The target was the IIB component of a fructose-specific phosphotransferase enzyme from Syntrophaceae, possibly a single domain of it. Its binding site was a largely helical, hydrophobic surface bordered by charged residues, and the binder was a 63-residue minibinder.

Target sequence: MNVVLVRVDNRLIHGQILEAWVPFLQAEGIVVADDGVASDFFRETVIRMAVPREIEVIVCSVADLSKNFPGAQSEGPRSIVLFGDAGAALRAHQGGFRFERLNLGNIYSEECVVSCTPSVQLDRKELDDVLSLLRAGVAIDLRRVPTDNPPDLQSILRKVGAGEEKRL

Starting binder sequence: SFKEEVKEAVDEAFERLSKRFGKSELKSGLKTLEKSVEEIRGDDPLELVYEVYEKLKEKIESL

Co-folded model of the target and the binder:
Amino acid sequence: MNVVLVRVDNRLIHGQILEAWVPFLQAEGIVVADDGVASDFFRETVIRMAVPREIEVIVCSVADLSKNFPGAQSEGPRSIVLFGDAGAALRAHQGGFRFERLNLGNIYSEECVVSCTPSVQLDRKELDDVLSLLRAGVAIDLRRVPTDNPPDLQSILRKVGAGEEKRL
Amino acid sequence: SFKEEVKEAVDEAFERLSKRFGKSELKSGLKTLEKSVEEIRGDDPLELVYEVYEKLKEKIESL
Repeated sequence: MNVVLVRVDNRLIHGQILEAWVPFLQAEGIVVADDGVASDFFRETVIRMAVPREIEVIVCSVADLSKNFPGAQSEGPRSIVLFGDAGAALRAHQGGFRFERLNLGNIYSEECVVSCTPSVQLDRKELDDVLSLLRAGVAIDLRRVPTDNPPDLQSILRKVGAGEEKRL
Repeated sequence: SFKEEVKEAVDEAFERLSKRFGKSELKSGLKTLEKSVEEIRGDDPLELVYEVYEKLKEKIESL
């Protein structure tokens, strides 16, 4: 597959992806790498129902993504790879699936410690996983949809760190 | 057409589920299907998945 977007989204697939990212990227495939969906045939079926028939759909566990698609993926159908949380993206990266950029599209937590955008609210665990990806050389993109122009993550963290906490 | 796309998606989804589950399991799975469709749609119109779900639900309930 030719990976054109790697995105974290707690809802996995929804209108922002199907109506904005897919046409913008001219995506030909969607990969859902999520252990919960990969083990739930009903959830997998709904995802396949939601995606237009001309788009190829792969549903797999996080471990199977790294096993089947090691390294940087740059050949074949233009594909969007979706993770349910940053921890899944980190595990895939550690398992050998390589990407230079991670889009944080829709992340919500009632125990939020950093609000990056209205749609990206990180608790302590999610923030730690994002920071681990930054240390691994992965750039973070905070656009909810392609036309967004949010502040970059490091600017947001600097403001928070200046008030309360050390930066990483 | 949109109607043909919905019909093909319903038939494919029903065939896929029916190969794996019996009538009782399909009826029990309707709550999971509904919840999953709501998660994908949220407040978005996403007419295709909604129409496919409604017709799939009717098909399962009639078993």

All structures and binding effects here came from model predictions, and experiments might show otherwise. Each candidate was built on and compared with the parent sequence, the best design up to that point.

## Candidate 1: D44L

When D44L was introduced, the predicted complex was weaker. The binder's loop aspartate had hydrogen-bonded to the backbone of target G15. Leucine still lay against G15 but could not supply that bond, and the backbone bond between binder I40 and target R11 also disappeared.

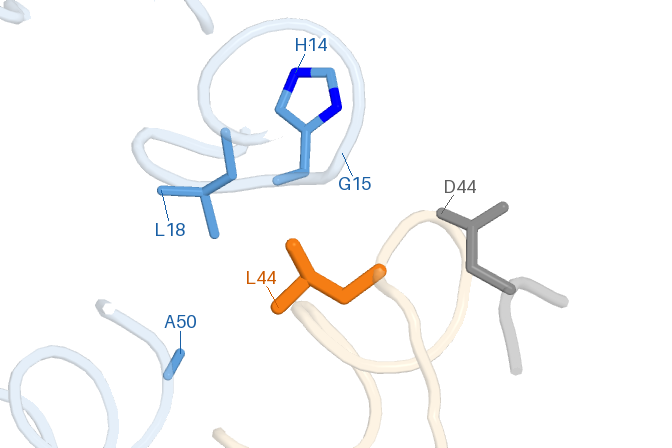
D44L near target H14, G15 and L18, with the old binder overlaid on the new pose (old side chain gray, new orange, target blue). Here and below, any dashes link polar atoms that lie close in one sampled model; only those that persist from model to model count as bonds in the text.

## Candidate 2: F21L+L33T

As I read the prediction, F21L+L33T was a large loss for binding. Binder F21, in a loop, had rested against target F41 and F42, whereas leucine only grazed F42. On helix 2, T33 kept target F42 and added V46. Lost aromatic packing was a plausible cause, though the mutations were not separated.

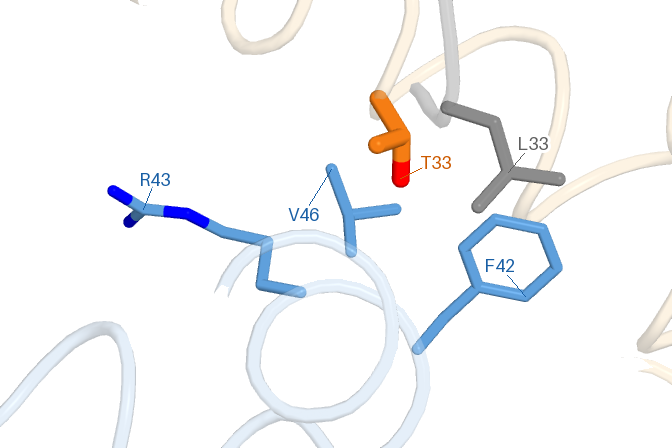
L33T beside target F42, R43 and V46.

## Candidate 3: R20E+L46Q

The modelled grip of the R20E+L46Q variant loosened. Position 20 on helix 1 still met target F41. Binder loop residue L46 had covered target H14, G15 and E19, but polar glutamine only skimmed that area, suggesting a poorer fit.

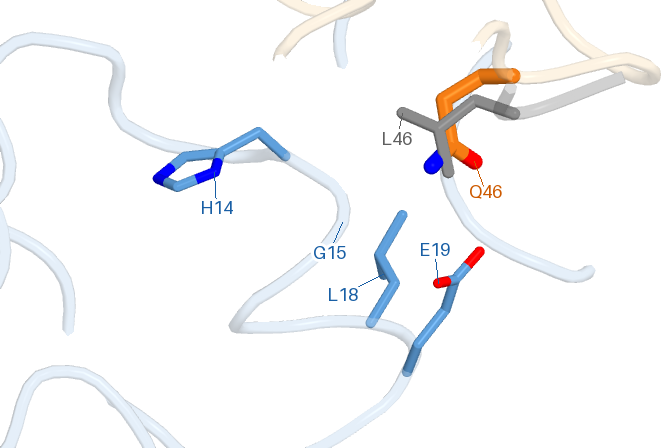
L46Q with target H14, G15, L18 and E19.

## Candidate 4: L17D

Following L17D, predicted binding was sharply reduced, and the binder could not be placed reliably. This helix 1 leucine had nestled among target F41, F42 and T45, where burying a carboxylate would probably be costly.

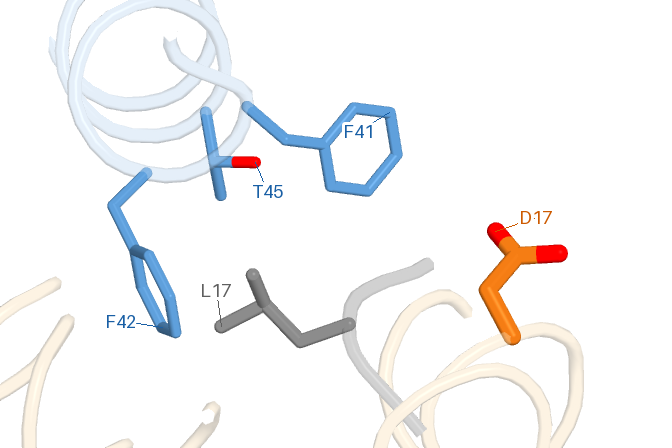
L17D overlaid on the earlier pose, near target F41, F42 and T45.

## Candidate 5: T32W

With T32W introduced, the computed complex was much weaker. The helix 2 threonine had touched target F42. Tryptophan may have been too bulky there, but the variant gave no trustworthy arrangement in which to check this.

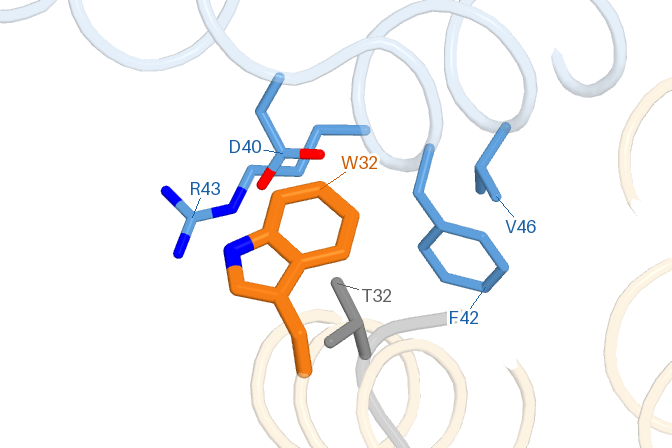
T32W beside target D40, F42, R43 and V46.

## Candidate 6: A13L+R41Y+L56D

To my eye, A13L+R41Y+L56D was a major loss for predicted binding, and it left the pose uncertain. Binder A13 and L56 had contacted target M49 from helices 1 and 3, while binder R41 had made a backbone hydrogen bond to target R11. Crowding the methionine or placing a charge beside it could each have contributed.

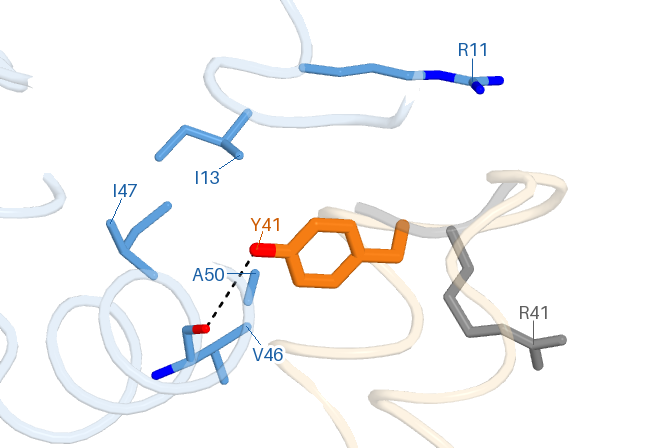
R41Y near target R11, I13, V46 and I47.

## Candidate 7: A9D+S36M

The predicted grip of the A9D+S36M variant loosened greatly. On helix 1, D9 gained a salt bridge to target R53, where alanine had made no steady contact. On helix 2, M36 reached beyond target V46 to R43 and I47. Binder R16 lost its packing with target R48, as did binder I40 with target I13, but the contacts did not readily explain so large a decline.

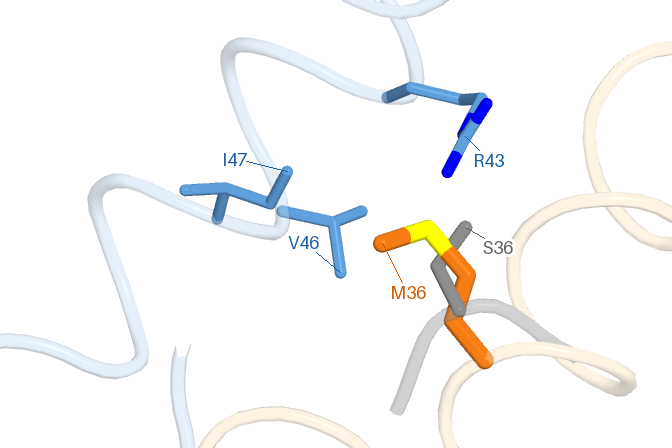
S36M with target R43, V46 and I47.

## Candidate 8: A13T+R20E+T32D

Following A13T+R20E+T32D, modelled binding was reduced. The mutated positions kept their respective target partners, M49, F41 and F42. Elsewhere, binder E39 lost its backbone bond to target R11, and binder L56 left target M49. More polar or acidic groups may have suited this greasy surface poorly.

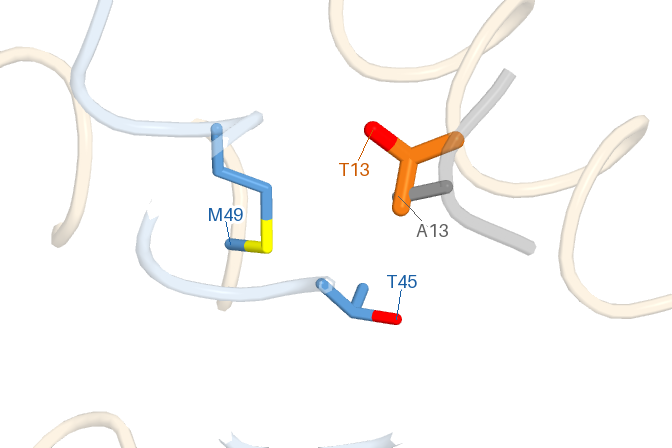
A13T beside target T45 and M49.

## Candidate 9: R16E+S36R

When R16E+S36R was introduced, the predicted complex was far weaker, with no dependable binding geometry. R16 on binder helix 1 had formed a salt bridge with target E44, which glutamate would be expected to repel. S36R also put a long, charged side chain where serine had met hydrophobic target V46.

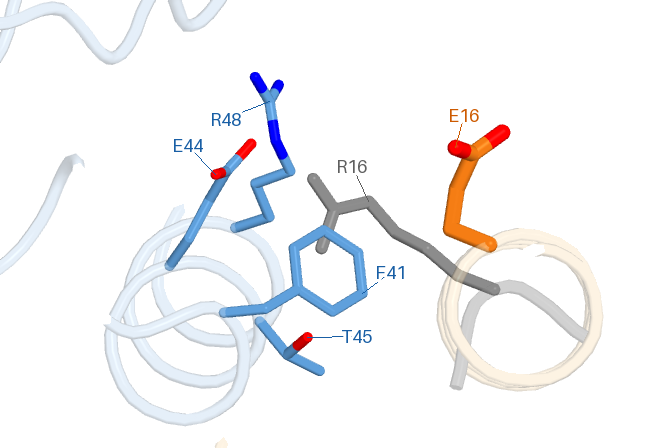
R16E near target F41, E44, T45 and R48.

## Candidate 10: E39Y+R41H+V52I

I saw E39Y+R41H+V52I as a loss for computed binding. On helix 2, Y39 kept the backbone bond to target R11 and added a hydrogen bond to the backbone of target N10, but position 41 lost its hold on R11. Binder I52 stayed on target M49 while binder L56 came away. The losses apparently outweighed the additions.

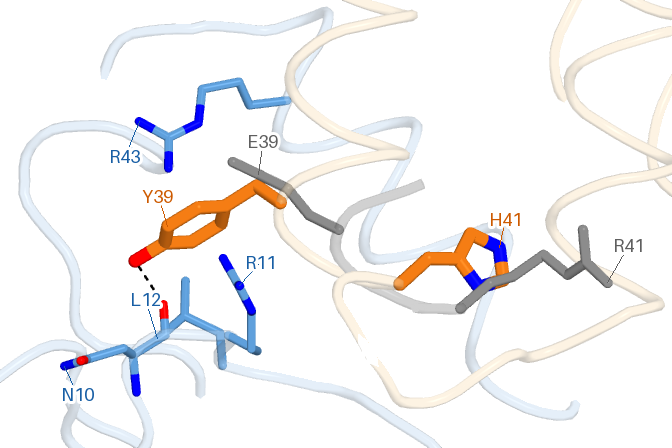
E39Y+R41H with target N10, R11, L12 and R43.

## Candidate 11: R16Q+L46P

The R16Q+L46P variant's grip loosened in the model. Binder Q16 retained target F41 but gave up arginine's links to E44, T45 and R48. Binder P46 only brushed target L18 and A50, abandoning leucine's contacts around G15. Either mutation could have been responsible, and the starting design remained the parent sequence.

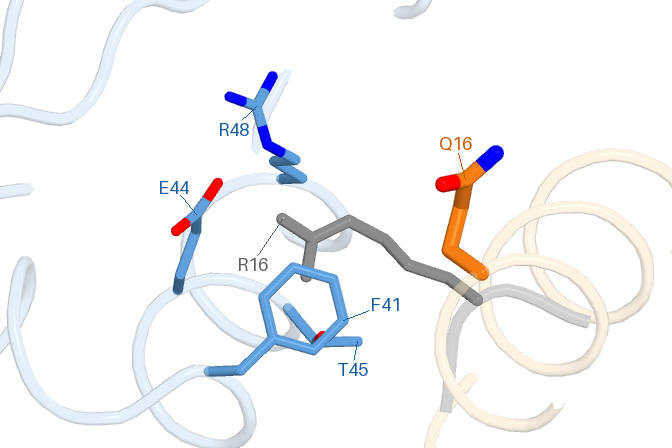
R16Q beside target F41, E44, T45 and R48.

## Candidate 12: V49L

Following V49L, predicted binding was enhanced. This helix 3 position contacted target M49 and A50 both before and after, so the longer leucine probably filled the same hydrophobic space more completely. Binder D44 also gained a salt bridge to target R11. V49L was carried into the parent sequence.

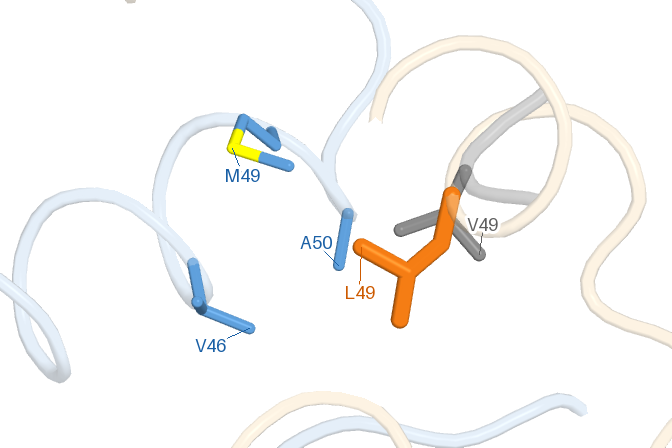
V49L with target V46, M49 and A50.

## Candidate 13: R41W+L48F

Once R41W+L48F was introduced, the modelled complex was weaker. Binder W41 merely grazed target R11, where arginine had made a backbone bond, and binder D44 lost its salt bridge to that residue. On helix 3, position 48 stayed at the fringe of target M49, so the added aromatic bulk seemed to offer little.

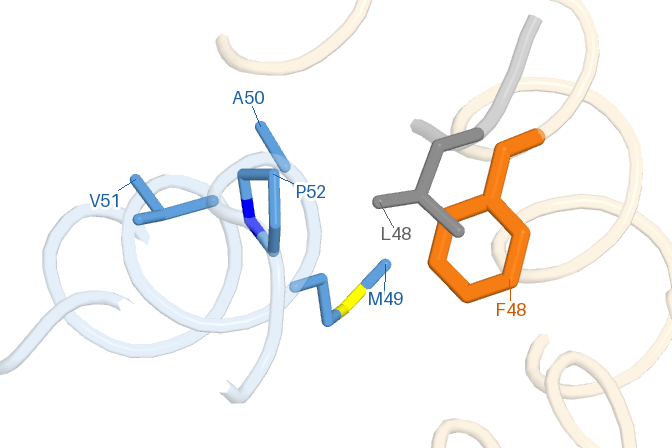
L48F near target M49, A50, V51 and P52.

## Candidate 14: F21M

The way I saw it, F21M was a large predicted loss for binding. Methionine kept target F42 but lost F41. This single mutation suggested that a broad aromatic ring spanned the two target phenylalanines better than a flexible chain, consistent with the earlier F21L-containing candidate.

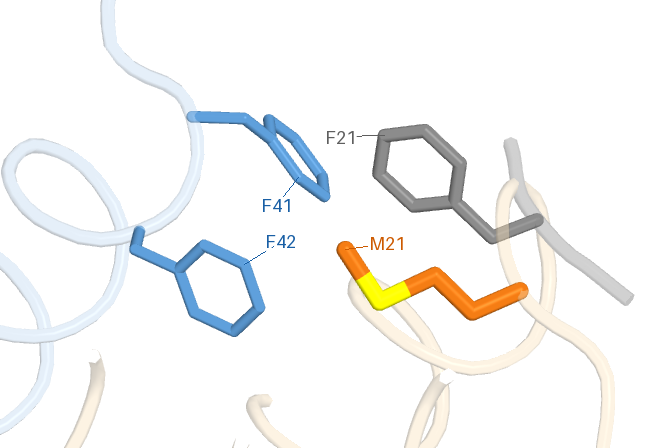
F21M beside target F41 and F42.

## Candidate 15: E5K+E25V+L56I

The computed grip of the E5K+E25V+L56I variant loosened drastically, and its placement was unresolved. Binder E5 had sat near like-charged target E54, binder E25 at the edge of target F42, and binder L56 against target M49. Lysine might have relieved a repulsion, so these contacts offered no clear explanation.

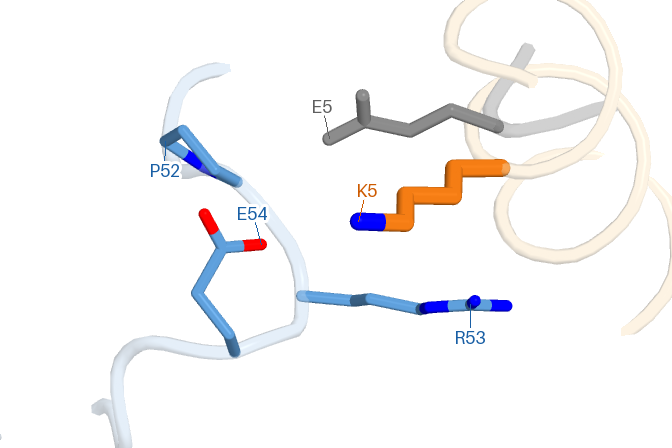
E5K overlaid on the earlier pose, near target P52, R53 and E54.

## Candidate 16: L33S+D44E

Following L33S+D44E, predicted binding was greatly reduced, and no convincing pose emerged. Binder L33 had leaned on target F42, while binder D44 had bonded to target R11 and H14. A hydroxyl beside the aromatic patch, or a longer acid in the loop, may have disturbed the fit.

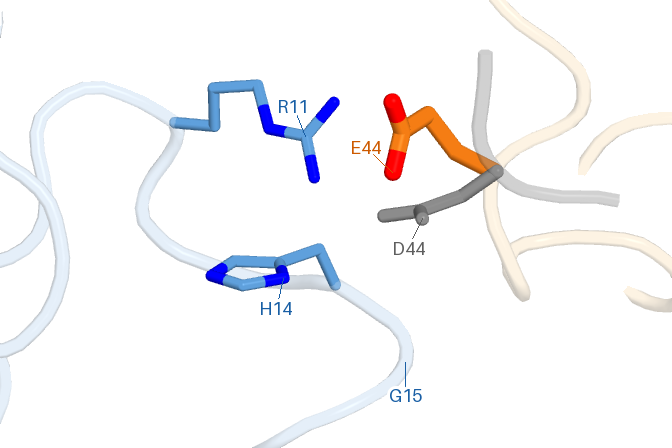
D44E overlaid on the earlier pose, near target R11, H14 and G15.

## Candidate 17: E25L+L48S

When E25L+L48S was introduced, the computed complex was weaker. Position 25 on helix 2 remained marginal to target F42, and binder S48 lost leucine's faint contacts with target M49, V51 and P52. Such small interface changes left the cause unclear.

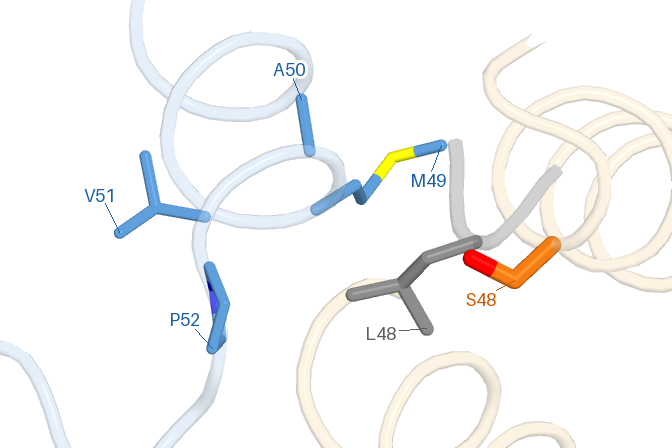
L48S with target M49, A50, V51 and P52.

## Candidate 18: R16F+V52T

In my reading, R16F+V52T was a gain for predicted binding. Binder F16 lay against target F41 and E44, giving up the salt bridge but removing a positive charge near target R48. Aromatic packing and reduced repulsion may have paid for that exchange. Binder T52 retained target M49, and binder L33 gained target V46. Neither mutation was tested alone, and both joined the parent sequence.

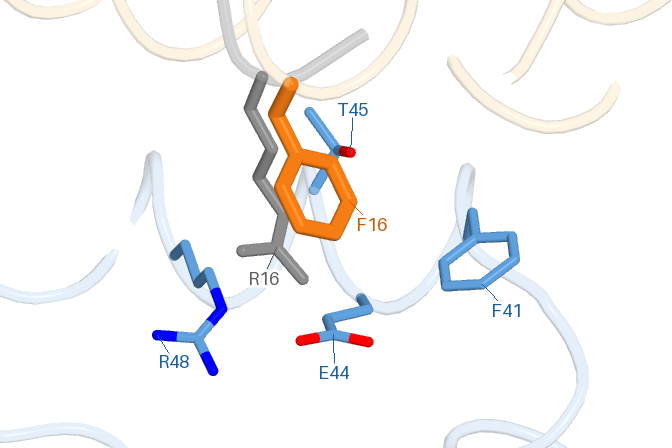
R16F beside target F41, E44, T45 and R48.

## Candidate 19: A9K+T32K+L33A

The predicted grip of the A9K+T32K+L33A variant tightened. Binder A9 had scarcely reached target R53, whereas lysine hydrogen-bonded to the backbones of target R48 and V51 and lay along M49 and P52. Its amine plausibly suited exposed carbonyls at the end of the target helix. Binder K32 and A33 kept only glancing contact with target F42. Elsewhere, binder E12 lost its salt bridge to target R53, but binder E5 bonded to that residue's backbone and binder Y53 reached target M49. All three mutations were kept, their separate contributions unknown.

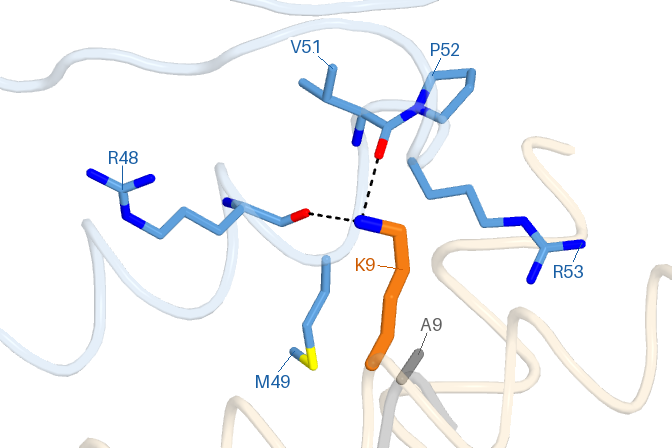
A9K with target R48, M49, V51, P52 and R53.

## The resulting design

The best design combined A9K+R16F+T32K+L33A+V49L+V52T. It was predicted to bind far better than the start, with a confidently modelled interface.

Final binder sequence: SFKEEVKEKVDEAFEFLSKRFGKSELKSGLKKAEKSVEEIRGDDPLELLYETYEKLKEKIESL

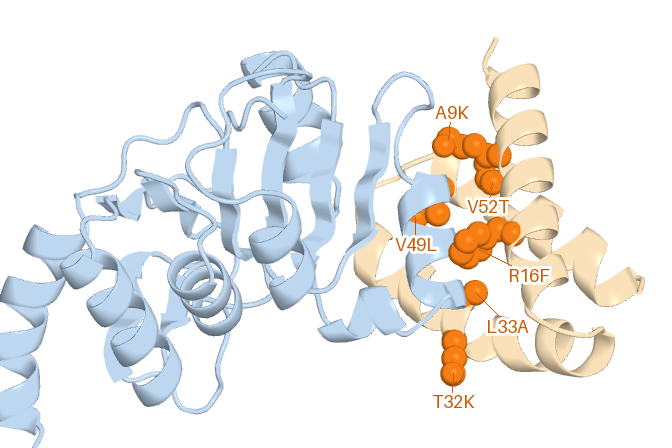
The final complex, with the target pale blue, the binder pale orange and side chains differing from the start as orange spheres.

## What the predictions favored

The predictions favored hydrophobic coverage along one target helix. Binder F16, L17 and F21 covered the target's F41 and F42 patch, with the clearest evidence for leucine at 17 and an aromatic ring at 21. Binder S36, V37 and I40 met target V46. Binder A13, L49, T52, Y53 and L56 surrounded target M49, with leucine preferred to valine at binder position 49.

At the edges, the favored design used polar groups to engage the target backbone, through binder E5, K9 and D44, while binder E39 and I40 made backbone bonds to target R11.

The clearest binder substitutions to avoid were an acid at 17, methionine at 21, tryptophan at 32 and leucine at 44. Long side chains at 36, hydroxyls at 33 and replacements of R41, L46 or L56 were also disfavored, though they were only tried alongside other mutations.